Scientist: The target is an HTH LytTR-type domain-containing protein from Eubacteriales.

Target sequence: MRVSVEKISFDCAEQAIIQCYEVNDDVKSIVRFIESTEATLAGYIDERVNRIPLQDILFVEAVDNKTYAYTLKKVYEIKCKLYEFAMQYEDKQFFRCSKSFVINLMKIDNVRPVLNGRFSATMFNGEEVIISRQYVPELKKRLLGERI

Starting minibinder: QRSFRFRRRAEDGNGAEALRYEYLFFILIRQILLLFILAEGGDADRDALAELRARFRRRMDRLLDAEDRRFFREDIEEVEKEFRELFARAAAQ

Here is the predicted structure of the unmutated complex.
């Protein structure tokens, strides 16, 4: 697919246009990816609200009935439950990989198998997140089904 | 024990090219992770592996030009290496 970029005046709305002969799974995957890079959500540090680009989130952790989004630089509290985050963003690059974690599959620096059918994902901030054995069948199914 | 490192390239300063390269990395990351899962589960037969590899190669042919293939050469070779290891296991069964 050939890509071109055109600068526009700041009083025009930015857009992405995909010219294709048919809307196949590859085109749909590109559209979902672009949409995920434009999304933001509210994150909180000491009750101050910040807009967090979805693509900056490495992983999300549930701790003591609170939910935290980790970026390269900062950790934000988000006001949804882990399952709500997982449901809302399941058609993007995020995957719930345990009871307590949702990872961004695009932000994995490396992965390795560990004991008992688990995997360790090292995220770009150096933190390790475990993909629990119970979640591996769902991950396999998603990767074989190949929807972003 | 083995570990595999997913590689990302630095942004090239072109917003559309950076987005395209992020998408291509995303495909490669998902592909290698799937192959690791199959390696640990031991549940892919030779015909299924052949279809997966053919699908991967067709997708790379559709999405990557010659410059992209040079840029992602090491990442693509890691995927192909994992396929070769899975085929070797399937042949030993």
């Amino acid at each position: 697919m050939r890509v071109s970029v055109e600068k526009i005046s700041f009083d025009c709305a930015e857009q992405a246009i995909i010219q294709c002969y048919e809307v196949n799974d590859d085109v749909k995957s590109i559209v979902r990816f672009i949409e995920s890079t434009e999304a933001t959500l509210a994150g909180y540090i000491d009750e101050r609200v910040n807009r967090i680009p979805l693509q900056d989130i490495l992983f999300v952790e549930a701790v003591d009935n609170k939910t935290y989004a980790y970026t390269l630089k900062k950790v934000y509290e988000i006001k949804c439950k882990l399952y709500e985050f997982a449901m809302q963003y399941e058609d993007k690059q995020f995957f719930r990989c345990s009871k307590s974690f949702v990872i961004n599959l695009m932000k994995i620096d490396n992965v390795r198998p560990v004991l008992n059918g688990r995997f360790s994902a090292t995220m770009f901030n150096g933190e390790e997140v475990i993909i629990s054995r119970q979640y591996v069948p769902e991950l396999k199914k998603r990767l074989l089904g190949e929807r972003i | 024990q083995r570990s595999f490192r997913f590689r990302r390239r630095a942004e090239d300063g072109n917003g559309a090219e950076a987005l395209r390269y992020e998408y291509l990395f995303f495909i490669l990351i998902r592909q290698i992770l799937l192959l690791f899962i199959l390696a640990e589960g031991g549940d892919a037969d030779r015909d299924a592996l052949a279809e997966l590899r053919a699908r991967f190669r067709r997708r790379m042919d559709r999405l990557l030009d010659a410059e992209d293939r040079r840029f992602f050469r090491e990442d693509i070779e890691e995927v192909e290496k994992e396929f070769r290891e899975l085929f070797a296991r399937a042949a030993a069964q």

All structures and binding effects here are computed predictions, with no experimental test behind them.

What does F36->L + R59->I do to the binder?

Colleague: Predicted affinity is far lower, and no reliable pose emerges. In the starting design, F36 rests against target V111 and F119, while R59 forms a salt bridge with target D26. Leucine offers less surface and isoleucine has no charge, so either loss could matter.

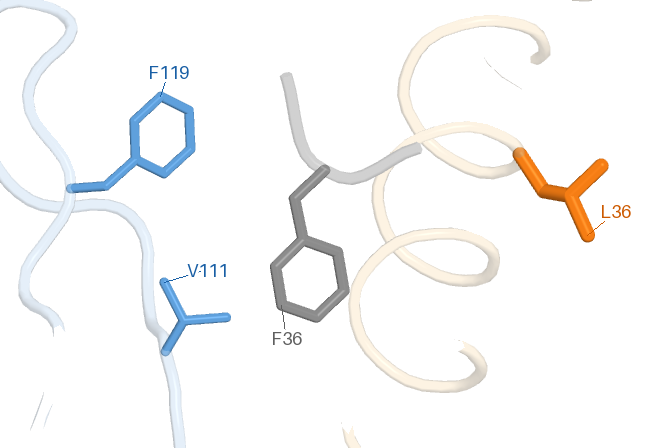
F36->L near target V111 and F119, with the mutant overlaid on the earlier pose, the old side chain gray, the new one orange and target residues blue. Only one of the repeated predictions is pictured each time, with dashes for its possible hydrogen bonds; only those that persist from model to model count as bonds in the text.

Scientist: And S3->A + I29->M + E78->Q?

Colleague: The modelled interface improves, making this the current lead. On binder helix 2, I29 only grazes target L105 and I108, whereas the longer, flexible methionine settles against I108. That may explain the gain, though no substitution is tested alone. Position 3 stays peripheral, position 78 makes no steady contact, and binder L33 loses touch with target V111.

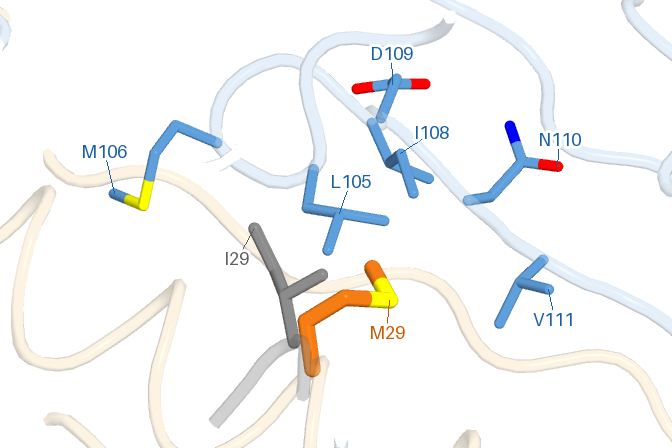
I29->M beside target L105, I108 and V111.

Scientist: What about R5->K + L33->I?

Colleague: Predicted affinity is lower. Lysine keeps arginine's salt bridge to target D109 and its contact with N110. Binder L33 meets target L139 and L143, but isoleucine retains only L143, perhaps because branching nearer the backbone shortens its reach.

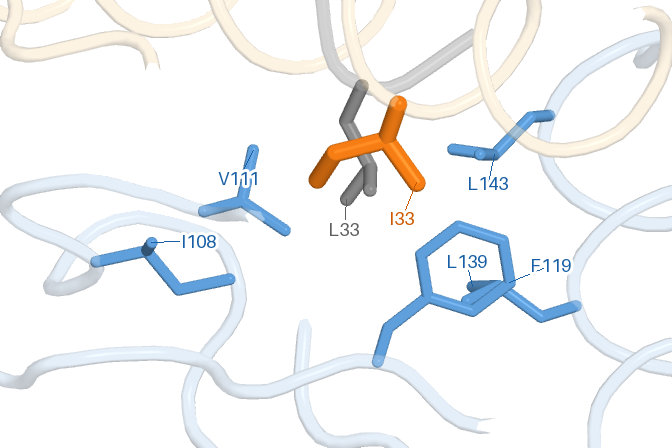
L33->I among target V111, L139 and L143.

Scientist: How does F6->Y + L33->A fare?

Colleague: The modelled interface deteriorates sharply, leaving no trustworthy pose. Binder F6 only brushes target D109 in the current lead, while L33 covers hydrophobic L139 and L143. Alanine could leave a gap there, although the tyrosine may also contribute.

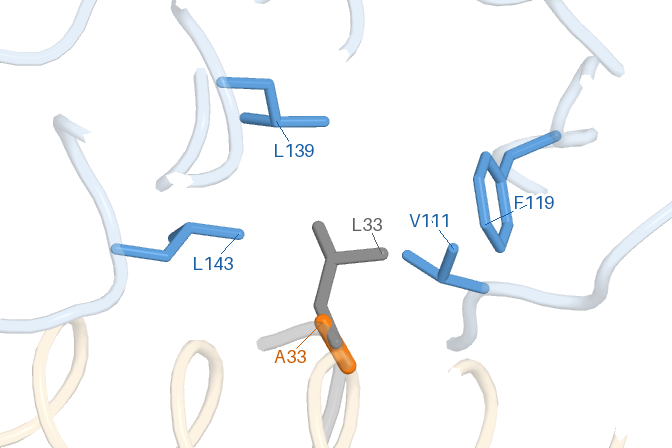
L33->A with target F119, L139 and L143.

Scientist: What happens with Y23->I + L52->I?

Colleague: This mutant has much lower predicted affinity. Binder Y23 hydrogen-bonds to target S29 and lies against I30 and F33. Isoleucine, lacking both ring and hydroxyl, loses these and merely skims target A13. Binder I52 gains contact with target L144, apparently without compensating.

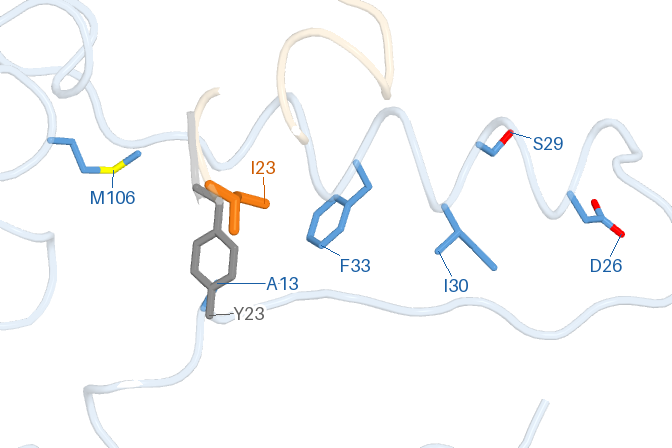
Y23->I near target A13, S29, I30 and F33.

Scientist: And L19->M + L34->Q + D65->H?

Colleague: Predicted affinity is far lower, with no dependable placement of the binder. Its L19 normally touches target F33, and its D65 has no steady partner. Binder L34 sits against L143 and L144 on a target helix, so a polar amide facing those leucines is a plausible, unproven cause.

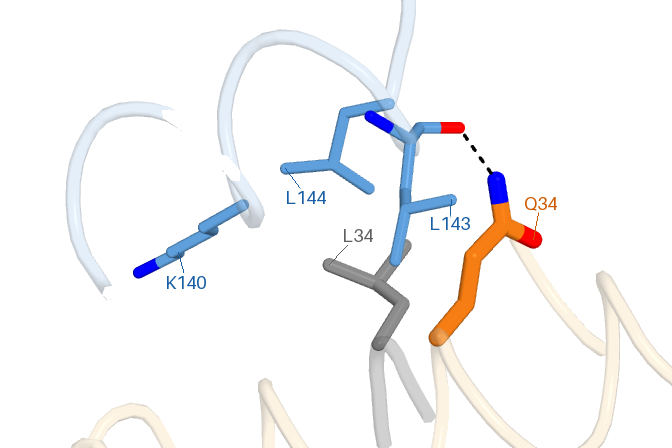
L34->Q facing target K140, L143 and L144.

Scientist: What comes of R2->I + D65->E?

Colleague: The modelled interface deteriorates greatly, and the binder shifts. Its R2 lightly touches target R112 and P113, whereas I2 ends up just reaching target D26. Position 65 has no lasting contact either way. Such marginal contacts don't explain so large a decline.

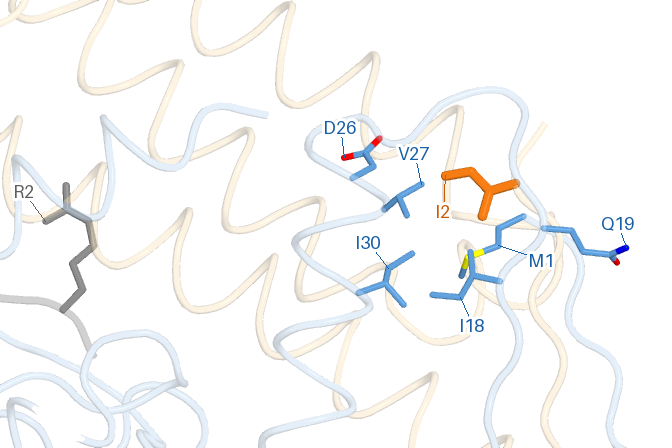
R2->I near target D26, V27 and I30, with the old binder overlaid on the new pose.

Scientist: How about R8->M + I37->F + L63->W?

Colleague: Predicted affinity is much lower, and the pose becomes uncertain. Binder I37 nestles among target F119, V136, L139 and K140, where a rigid ring might not fit. But the mutant also replaces R8, which leans on target F124, and adds bulk at the noncontacting position 63, so the cause stays open.

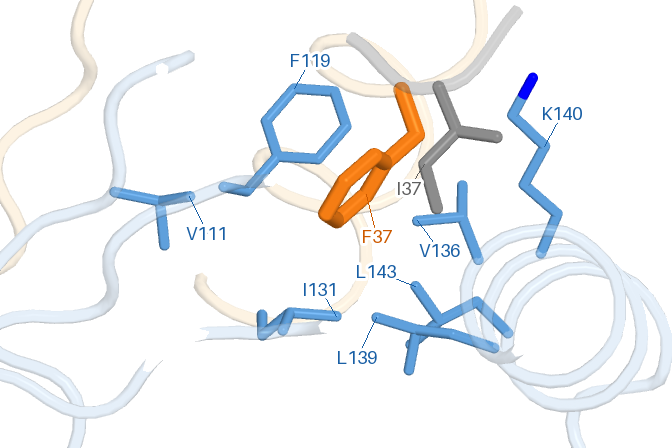
I37->F amid target F119, V136, L139 and K140.

Scientist: What does N14->I + L63->I give?

Colleague: A large deterioration of the modelled interface. Binder loop position 14 grazes target V5 before and after, and position 63 goes from no steady contact to brushing target D26. The contacts offer no explanation, though isoleucine might suit the binder's own loop or helix poorly.

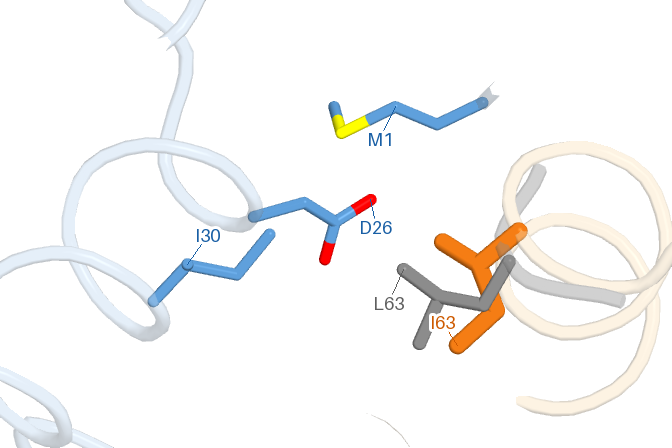
L63->I near target M1, D26 and I30.

Scientist: And Y23->W + M29->Y + I37->M?

Colleague: Here predicted affinity is lower. Tryptophan preserves the hydrogen bond to target S29 and the packing against I30 and F33. However, binder Y29 gives up methionine's close fit with target I108, and M37 loses isoleucine's contact with target V136. Poorer fit at those sites may outweigh gains elsewhere, such as binder L52 reaching target L144.

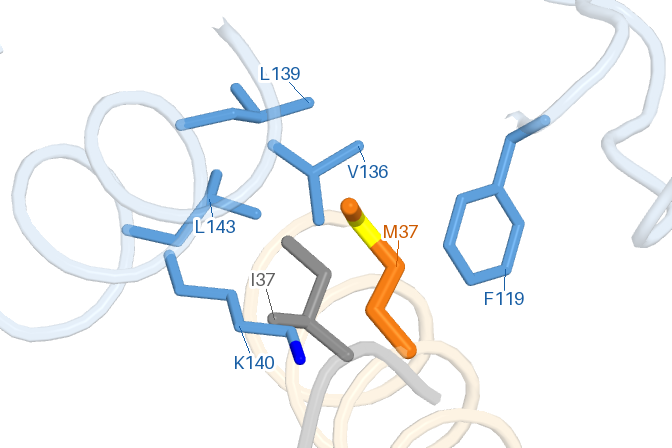
I37->M with target F119, V136, L139 and K140.

Scientist: Where does L33->M + E40->L leave things?

Colleague: The modelled interface deteriorates substantially. At binder position 33, methionine keeps target L139 but trades L143 for I108. Binder E40 lies against target P113 and F119, while leucine retains only F119. Both are hydrophobic replacements, which suggests that placement matters more than greasiness alone.

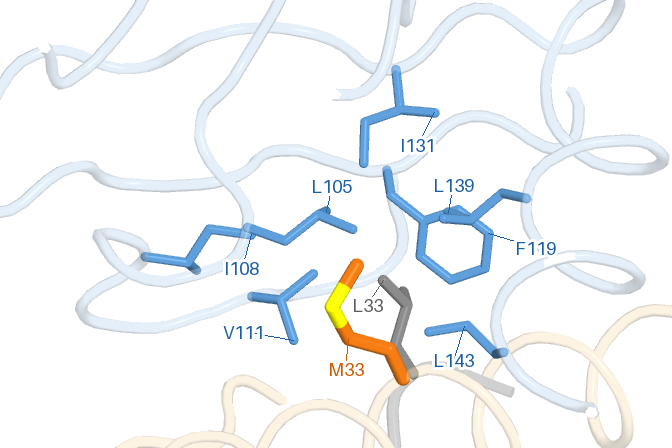
L33->M among target I108, L139 and L143.

Scientist: What about R5->I + E40->D?

Colleague: Predicted affinity comes out lower. Binder I5 still touches target N110 but cannot form arginine's salt bridge with D109. At position 40, the shorter aspartate keeps the charge and the contact with target F119, yet loses P113. Lost charge pairing or lost reach could be responsible.

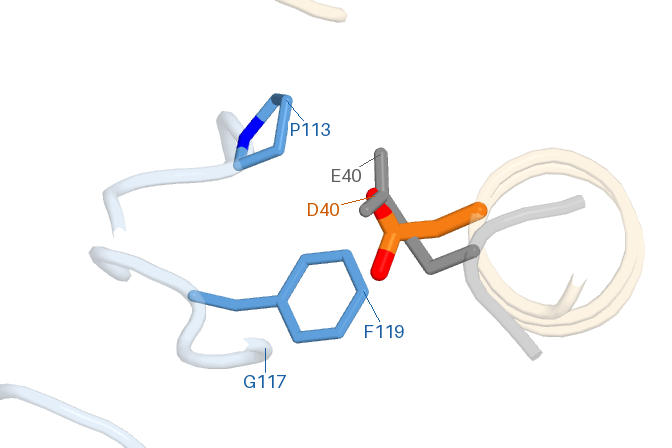
E40->D beside target P113, G117 and F119.

Scientist: How does Q1->M + L33->F compare?

Colleague: The modelled interface deteriorates. Binder F33 keeps leucine's partners, target L139 and L143, and adds V111, F119 and I131, so broader contact is no guarantee of improvement. The ring may fit awkwardly, or the cost may lie at the binder's N-terminus, where methionine loosens glutamine's contact with target P113.

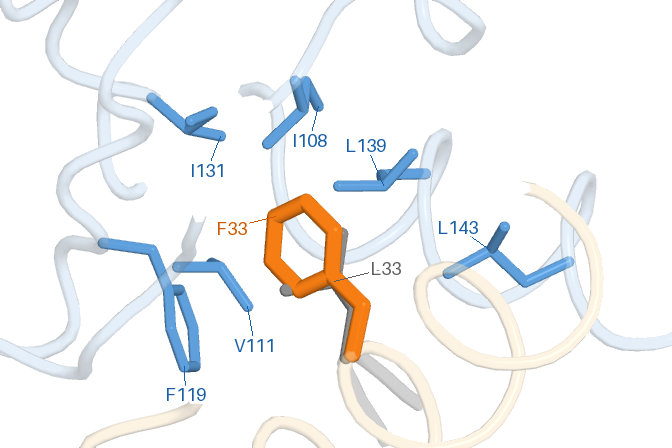
L33->F surrounded by target V111, F119, I131, L139 and L143.

Scientist: And F26->S + F36->Y?

Colleague: Predicted affinity is higher, and this becomes the current lead. Binder S26 keeps target M106 but gives up Q93 and L105, while Y36 retains phenylalanine's contacts with target V111, R112, P113 and F119. The pose shifts: binder A3 reaches target F124, E22 meets K107 and F124, and F4 loses its backbone hydrogen bond to target V111. Less bulk at position 26 may let the binder reseat, but the substitutions' effects cannot be separated.

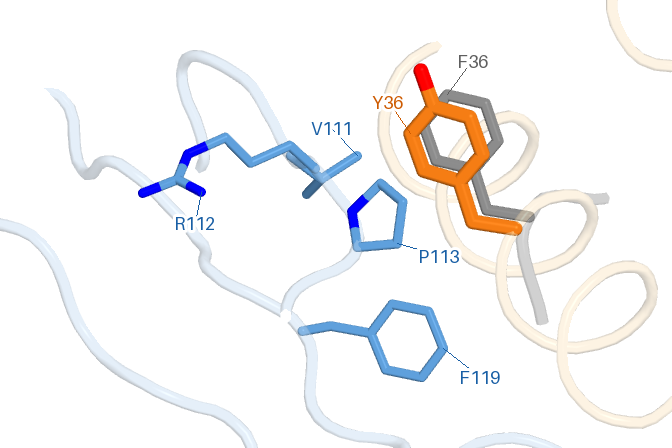
F36->Y against target V111, R112, P113 and F119.

Scientist: What does R2->S + F25->K + L33->T do?

Colleague: It gives lower predicted affinity, and the binder moves. Its S2 loses arginine's backbone hydrogen bond to target D109. Binder K25 keeps phenylalanine's contacts with target D109 and F124 and adds a hydrogen bond to the D109 backbone. In the current lead, L33 spans target V111, F119, I131, L139 and L143. Small, polar threonine keeps only L143, probably underfilling that patch.

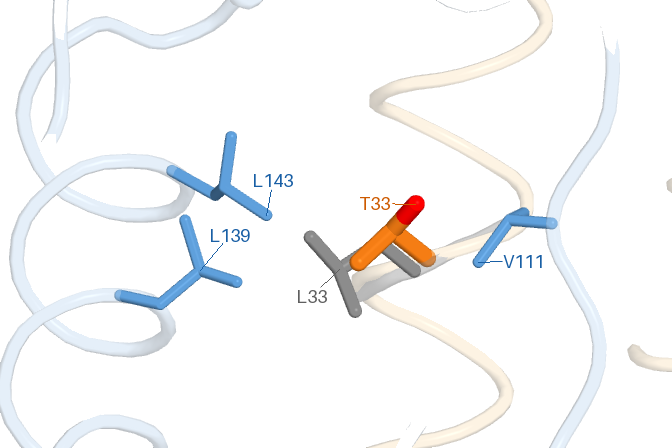
L33->T near target V111, L139 and L143, with the old binder overlaid on the new pose.

Scientist: Which design is best overall?

Colleague: The one carrying S3->A + F26->S + I29->M + F36->Y + E78->Q. Its predicted affinity is far higher than the starting design's, and its interface is modelled with confidence.

Final sequence: QRAFRFRRRAEDGNGAEALRYEYLFSILMRQILLLYILAEGGDADRDALAELRARFRRRMDRLLDAEDRRFFREDIEQVEKEFRELFARAAAQ

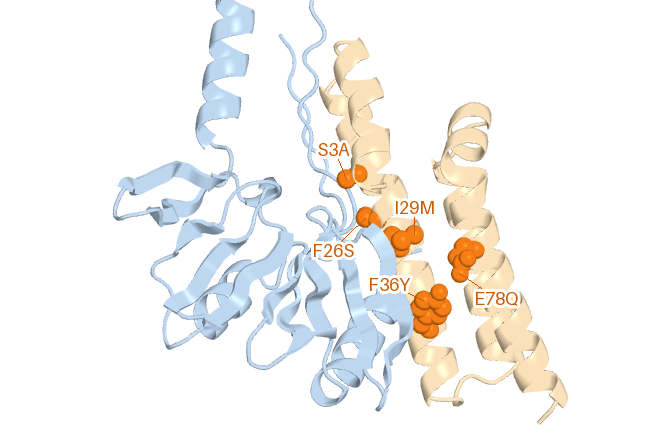
The final complex, with the target pale blue, the binder pale orange and side chains that differ from the start as orange spheres.

Scientist: So what does this target want from a binder?

Colleague: The predictions favor a hydrophobic face on binder helix 2, covering target V111, F119 and the helical stretch from V136 to L144. That means leucine at 33 and 34, isoleucine at 37 and an aromatic ring at 36. Tyrosine at 23, a long glutamate at 40, serine at 26 and methionine at 29 accompany the best result.

Around that core, the final model pairs binder E22 with target K107, R30 with E146, D43 with K140 and R59 with D11, while binder F6 and F25 rest on target F124.

The predictions argue against making the core leucines small or polar, enlarging position 37, or removing the rings at 23 and 36. Every mutant replacing L33 or I37 fares worse, though each also carries other substitutions, so these preferences remain inferences.